The target is a DUF3887 domain-containing protein from Aquimarina.

Target sequence: MKKIIYFSLFFCFHIGVSQTDVDYESTMKTIIDSYNANDAQKIFDQFSGDLQTAFNLDKVKEFITKNMDSQGKFSEFDLMDQDEGYRYLVQSDSDSVILVIQLSADLKLTKFLLE

Starting minibinder: ESYGEKLARFLRKIVRKFFRNPTRKNLRYTQVAMEYIVKRVAEKTDDEGGKREALRLKAEVARKLRAVKVPAGAKGLVQRLLRKIERVVEENLG

In silico complex, binder last:
Amino acid sequence: MKKIIYFSLFFCFHIGVSQTDVDYESTMKTIIDSYNANDAQKIFDQFSGDLQTAFNLDKVKEFITKNMDSQGKFSEFDLMDQDEGYRYLVQSDSDSVILVIQLSADLKLTKFLLE
Amino acid sequence: ESYGEKLARFLRKIVRKFFRNPTRKNLRYTQVAMEYIVKRVAEKTDDEGGKREALRLKAEVARKLRAVKVPAGAKGLVQRLLRKIERVVEENLG
Repeated sequence: MKKIIYFSLFFCFHIGVSQTDVDYESTMKTIIDSYNANDAQKIFDQFSGDLQTAFNLDKVKEFITKNMDSQGKFSEFDLMDQDEGYRYLVQSDSDSVILVIQLSADLKLTKFLLE
Repeated sequence: ESYGEKLARFLRKIVRKFFRNPTRKNLRYTQVAMEYIVKRVAEKTDDEGGKREALRLKAEVARKLRAVKVPAGAKGLVQRLLRKIERVVEENLG
């Protein structure tokens, strides 16, 4: 009886952190760092196979070039909304934008959209 | 907690960050957040409900801004932020 209670408390302590939130924050950091480094391949490698078909490497290169020209580098980001994807407010050198992402269970991007 | 209340809590976080470092860049970050939030509240509720939530959000932000100690050099930026919030409410929720 008492040993089961200790095991339960130990288990509850370990489940207090959301792995999903960690995964999304890590993915956003990778996107921002790759964008700032002009590394289209690294962003593209984060895409699911279906997203790679719809949004090919040339389109990722164009995304970086276009947004680097109009926005500059990205810096701060904050999760704003979780309706129909994870909507991040993103601060750039010249303005601010909204980037919507979604991750699959195997941590590949299934949505990547600038609003 | 309602959808509008969640978004209001997020906006308070962004406004608080602005007052810690009140630059034009951070003002723009806050403006973009406000414009999005008011639009989403209007989209997610009927006209009357959306208007009520937007007015509640405006009042909550104004109340929080009055409670935060503003450096003398930042007063103009704060007034500009409040005018932008008011304009967004008027343009999107009537």

All structures and outcomes here come from computation, with designs judged by interface scores rather than by experiment.

## Trial 1: D47E

Problem: Binder D47, on helix 3, has no steady contact with the target. What does lengthening it with D47E do?

Solution: The score is essentially unchanged, so the starting design remains the template. E47 also makes no steady contact, which probably explains why.

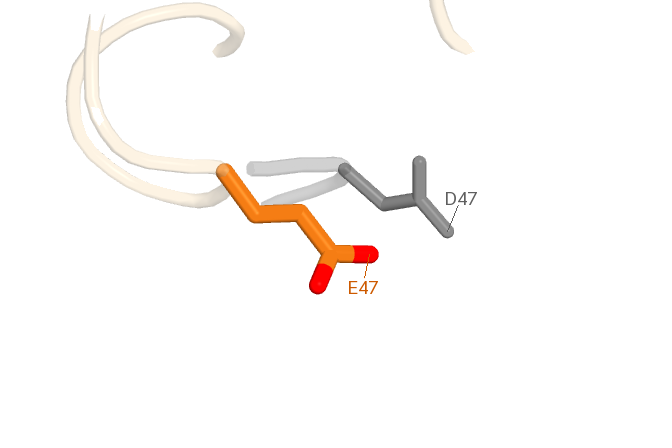
D47E, with the old side chain gray and the new one orange; target residues, blue in close-ups, are too distant to appear. The close-ups each come from a single predicted structure, whose polar contacts are dashed; the discussion ignores those that don't recur across predictions.

## Trial 2: F10W, I14T, K17M, R40M

Problem: On binder helix 1, F10 rests against target D78, L79, M80 and L89, while I14 touches D78 and K17 forms a salt bridge with it. On helix 2, R40 pairs with target D81 and D83, near the like-charged R87. How does replacing all four fare?

Solution: The variant is far inferior by the score and cannot be placed confidently on the target. Disrupted packing and lost charge pairs may both contribute.

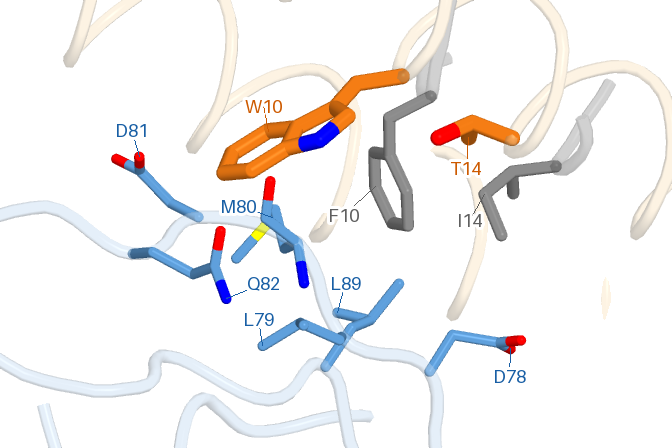
F10W and I14T, overlaid on the template's pose, with target D78, L79, M80 and L89.

## Trial 3: F10I, K25N, R28Y, Y36S

Problem: These mutations change F10, beside target M80 and L89, and three residues of binder helix 2. K25 touches target Q91 and D93, R28 pairs with D95, and Y36 lies against M80, D81, R87 and I98. What follows?

Solution: A far inferior score, with no reliable binding pose. Removing two aromatic rings plausibly hollows out the interface, though no mutation is isolated.

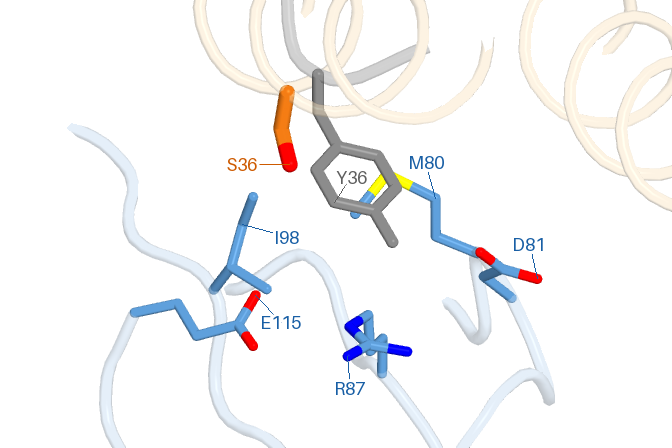
Y36S, overlaid on the template's pose, with target M80, D81, R87 and I98.

## Trial 4: A33T

Problem: A33, on binder helix 2, only grazes target M80 and L89. How does threonine compare?

Solution: It is inferior by the score. T33 brushes only target L89; its branched, polar side chain may suit this hydrophobic spot, and the helix, less well.

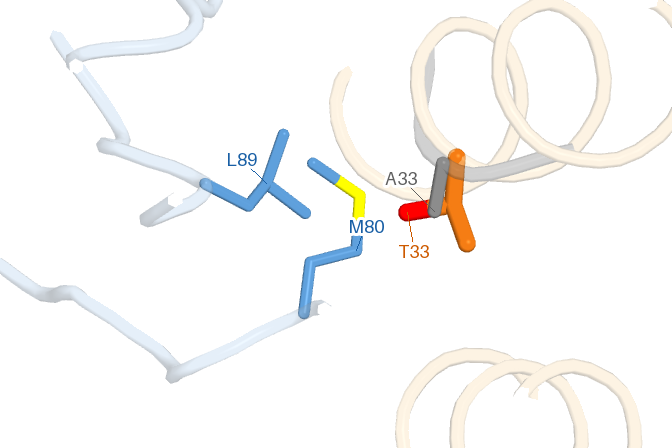
A33T beside target M80 and L89.

## Trial 5: F19L

Problem: F19, on binder helix 1, makes no lasting target contact. Does F19L matter?

Solution: By the score it is far superior, and this design becomes the template. L19 has no steady target contact either, so the contacts do not explain the gain.

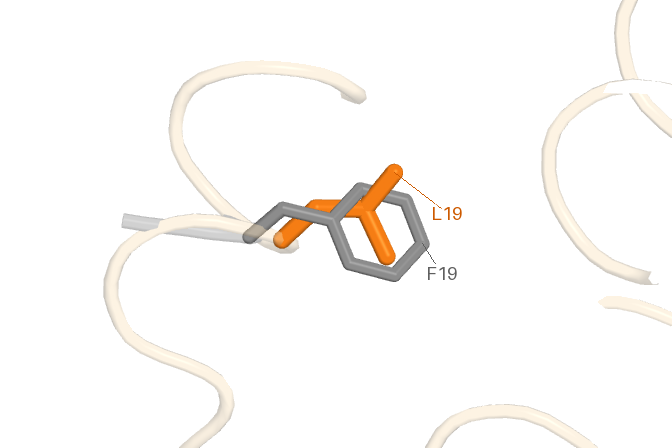
F19L, with no target residue near enough to draw.

## Trial 6: K25L

Problem: Binder K25 touches target Q91 and D93, and its backbone hydrogen-bonds to Q91. What happens with leucine?

Solution: The score is about level, and the template stays. L25 lies against target D93 and S94 and keeps the backbone bond, suggesting that the lysine side chain is dispensable.

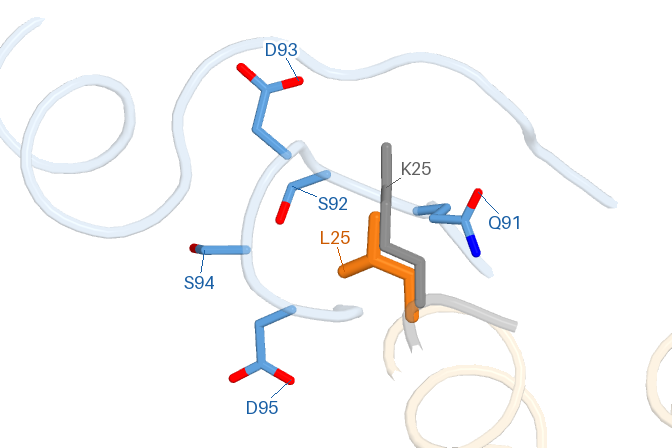
K25L beside target Q91, D93 and S94.

## Trial 7: A42L

Problem: A42, on binder helix 2, has no steady partner on the target. What does a bulkier leucine do?

Solution: It scores comparably and is not kept. L42 finds no partner either. Binder Y29 and R40 gain packing with target D78 and D83, respectively, while binder I37 loses target M80; these shifts may cancel.

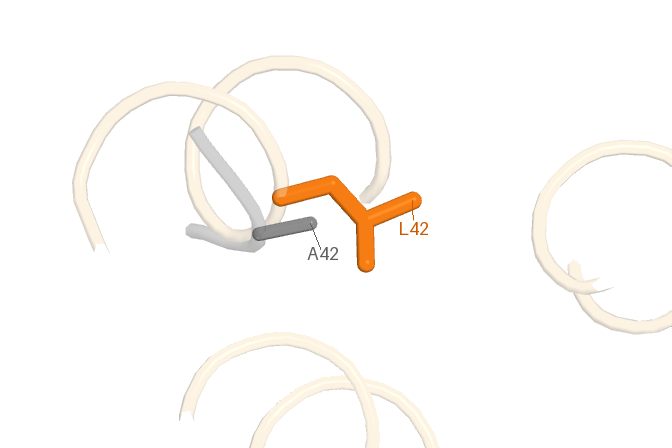
A42L, with no target residue within drawing range.

## Trial 8: F10R, Y29R, Y36Q, K44R

Problem: Y29, on binder helix 2, lies along target L89, V90 and Q91 and hydrogen-bonds to D78 and the backbones of D78 and L89. Binder F10 and Y36 both touch target M80, and binder K44 pairs with target D83. What comes of changing all four?

Solution: The design scores as far inferior, and its placement is uncertain. Swapping three rings for charged or polar groups probably spoils the hydrophobic packing.

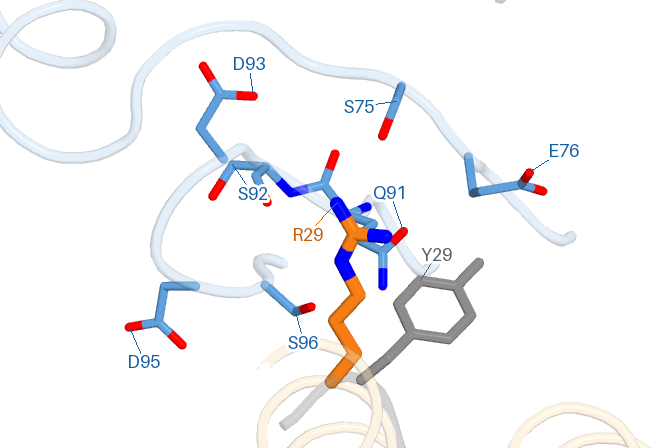
Y29R, overlaid on the template's pose, with target E76, Q91, D93 and D95.

## Trial 9: K13A, N26W, Y29L, R40Y

Problem: Binder K13 pairs with target D78, N26 hydrogen-bonds to target Q91, Y29 engages target D78 and L89 through Q91, and R40 bridges target D81 and D83. How do more hydrophobic replacements perform?

Solution: They are far inferior by the score, and no trustworthy pose emerges. Losing several polar links at once is a likely cause.

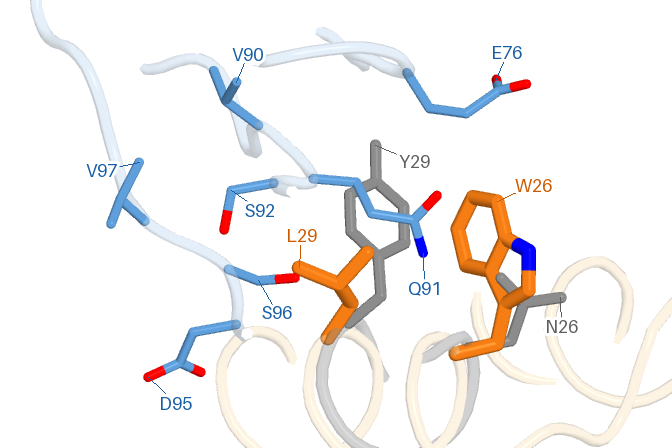
Y29L and N26W, overlaid on the template's pose, with target E76, V90, Q91 and S96.

## Trial 10: Y36R

Problem: Binder Y36 covers target M80, D81, R87 and I98 and hydrogen-bonds to D81. How does arginine fare on this largely acidic surface?

Solution: Its score is far inferior. R36 still touches target M80 and I98 and forms a salt bridge with E115, but loses D81 and R87. Neighboring contacts also shift. The site appears to prefer tyrosine's flat ring and hydroxyl to an extra charge pair.

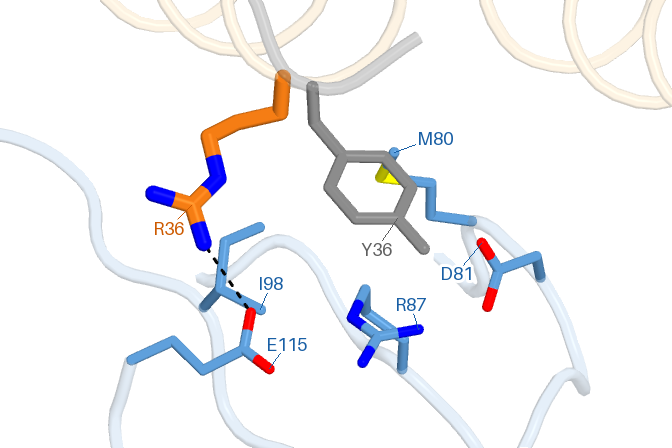
Y36R among target M80, D81, R87, I98 and E115.

## Trial 11: F10W, V32W, Y36L, K44V

Problem: V32, on binder helix 2, nestles against target L89, S96 and I98. Binder F10 and Y36 flank target M80, and K44 pairs with target D83. What does redistributing their bulk do?

Solution: It gives a far inferior score. The pose changes: binder W10 takes the target patch that Y36 held, W32 meets target D93 through D95, L36 meets target S96 through I98, and V44 has no steady contact. The new shapes seemingly cannot share the original fit.

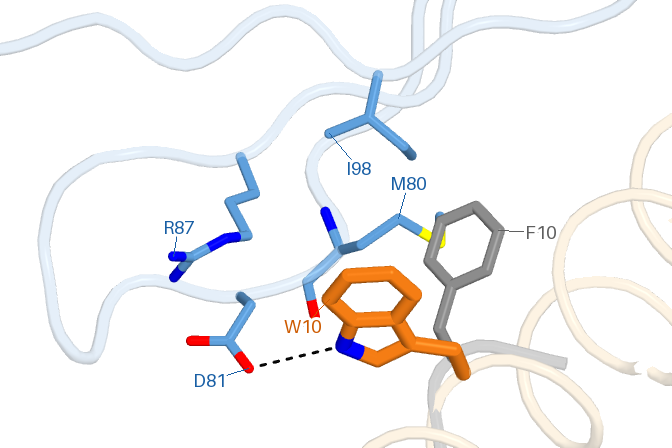
F10W, with the old binder overlaid on the new pose, beside target M80, D81, R87 and I98.

## Trial 12: Y3K, R28N, Y29F, R40E

Problem: Y3, on binder helix 1, contacts target D81 and D83, as does binder R40. R28 pairs with target D95, and Y29 hydrogen-bonds to target D78 and L89. Where do these four mutations lead?

Solution: The result is far inferior by the score. Binder K3 forms salt bridges with target D81 and D83, but E40 disengages. N28 touches target D95 without a salt bridge, and F29 keeps its packing without the hydrogen bonds. The losses, perhaps with repulsion at E40, seem to outweigh the gains.

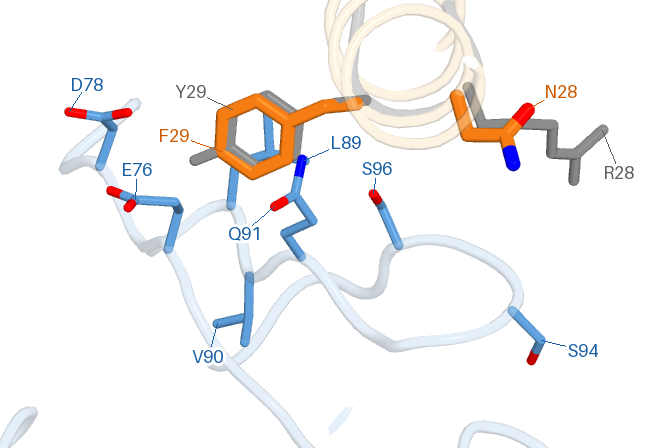
Y29F and R28N with target D78, L89, V90, Q91 and S94.

## Trial 13: I14D

Problem: Binder I14 leans on target D78. What if it becomes aspartate?

Solution: By the score the variant is far inferior, and no dependable pose is found. The mutation probably sets acid against acid while removing hydrophobic packing.

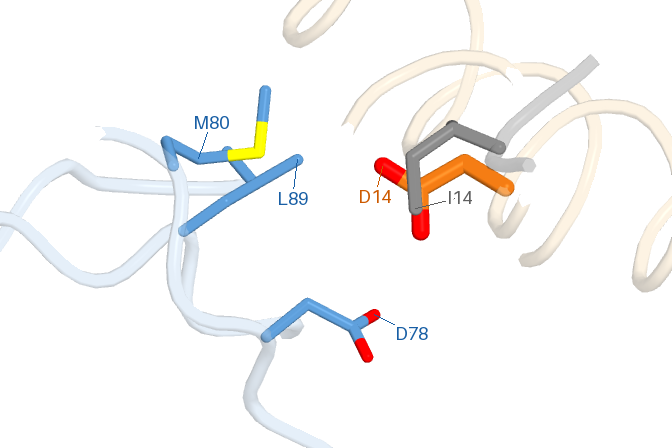
I14D, overlaid on the template's pose, with target D78, M80 and L89.

## Trial 14: R40D

Problem: Binder R40 pairs with target D81 and D83 but sits near the positive target R87. What does reversing its charge do?

Solution: The reversal scores as far inferior. D40 holds no steady contact, and binder Y3 loses its hydrogen bond and L7 its packing with target D81. Repulsion from the two target acids is the likely reason.

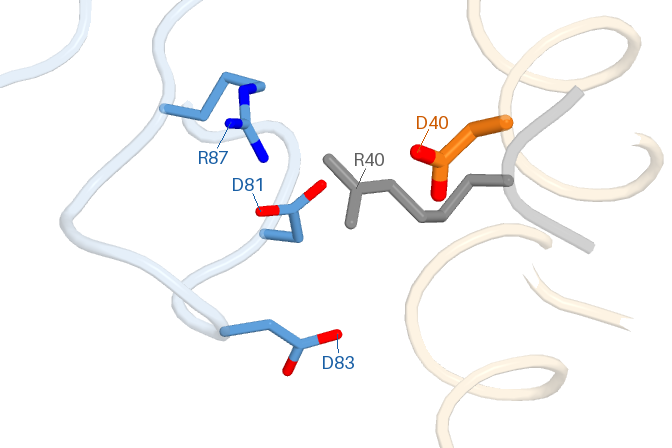
R40D with target D81, D83 and R87.

## Trial 15: K13E

Problem: K13, on binder helix 1, forms a salt bridge with target D78. What does charge reversal do here?

Solution: The score hardly moves, and the template keeps K13. E13 has no steady target contact, so the bridge seems to contribute little; perhaps glutamate can turn toward solvent.

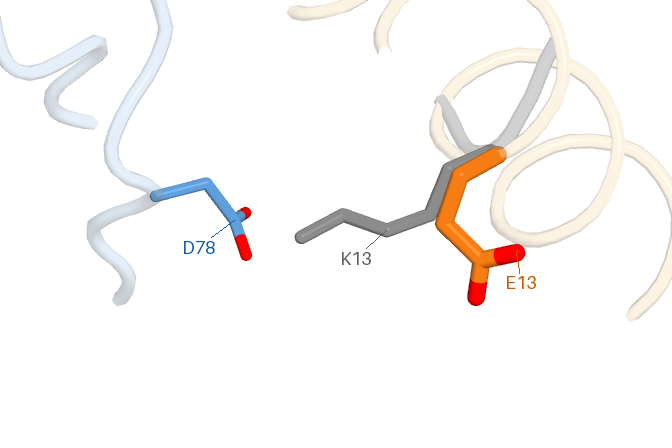
K13E with target D78.

## Trial 16: L7V

Problem: L7, on binder helix 1, rests against target D81. How does the shorter valine compare?

Solution: Valine is inferior by the score. It only skims target M80 and D81, and binder V32, Y36 and I37 each lose some packing. Leucine's reach may help seat both helices.

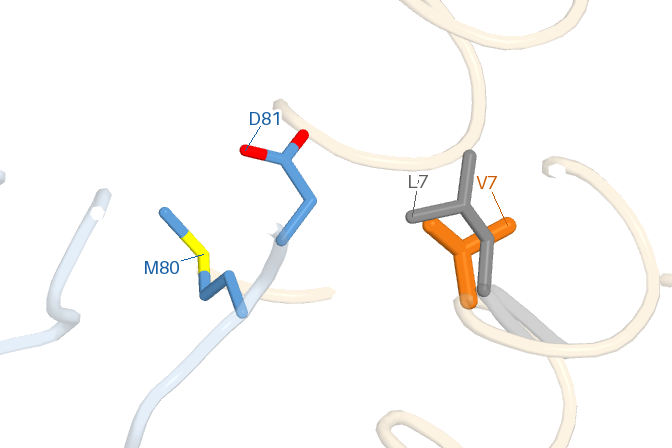
L7V beside target M80 and D81.

## Trial 17: K25L, Q31E, R40Q, K64Q

Problem: Binder K25 touches target Q91 and D93, and R40 bridges target D81 and D83. Binder Q31, on helix 2, and K64, on helix 3, lack steady target contacts. What is the combined effect of mutating them?

Solution: The design is superior by the score and becomes the template. L25 keeps its backbone bond to target Q91 and touches D93 and S94, Q40 only grazes target D81 and D83, and E31 and Q64 remain unengaged. Binder I14 now reaches target L89, while Y29 adds packing with target D78 and a backbone hydrogen bond to S96. This closer fit may explain the gain, but no single mutation can be credited; K25L alone is neutral.

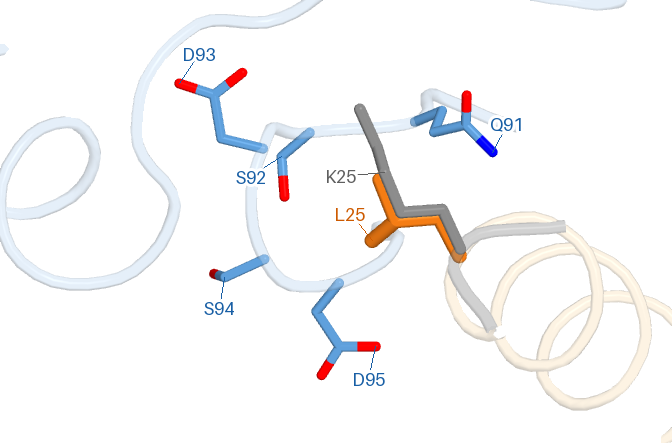
K25L with the target stretch from Q91 to D95.

## What the target wants

The best design, far superior to the start by the score, carries F19L, K25L, Q31E, R40Q and K64Q.

Final sequence: ESYGEKLARFLRKIVRKFLRNPTRLNLRYTEVAMEYIVKQVAEKTDDEGGKREALRLKAEVARQLRAVKVPAGAKGLVQRLLRKIERVVEENLG

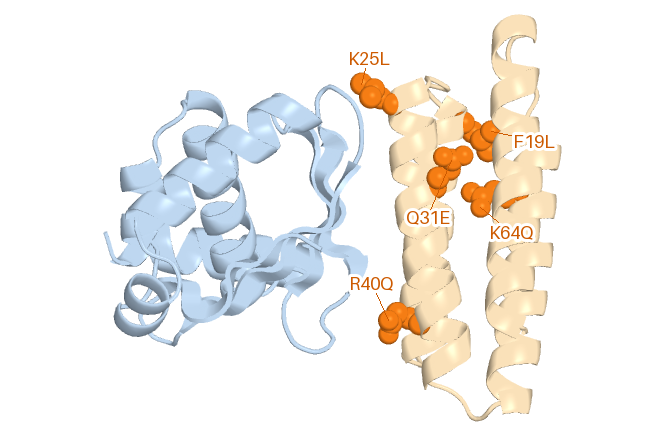
The final complex, with the target pale blue, the binder pale orange and the side chains changed from the start as orange spheres.

The predictions favor two binder helices laying F10, Y29 and Y36 across the target's strands, where hydrophobic M80, L89 and I98 sit among acids. The tyrosines supply both packing and hydrogen bonds. The evidence is firmest for Y36, since F10 and Y29 change only alongside other residues. Around these rings, the favored binder has leucine at 7, hydrophobic I14 and V32, and a small alanine at 33. Leucine at 19 is strongly preferred for reasons the contacts do not reveal.

Binder K17, R28 and K44 keep modelled salt bridges with target D78, D95 and D83, respectively, though none is tested alone; the bridges from binder K13 and R40 appear expendable. Above all, the predictions favor preserving the aromatic core and avoiding negative charge at binder positions 14 and 40, which face the target's aspartates.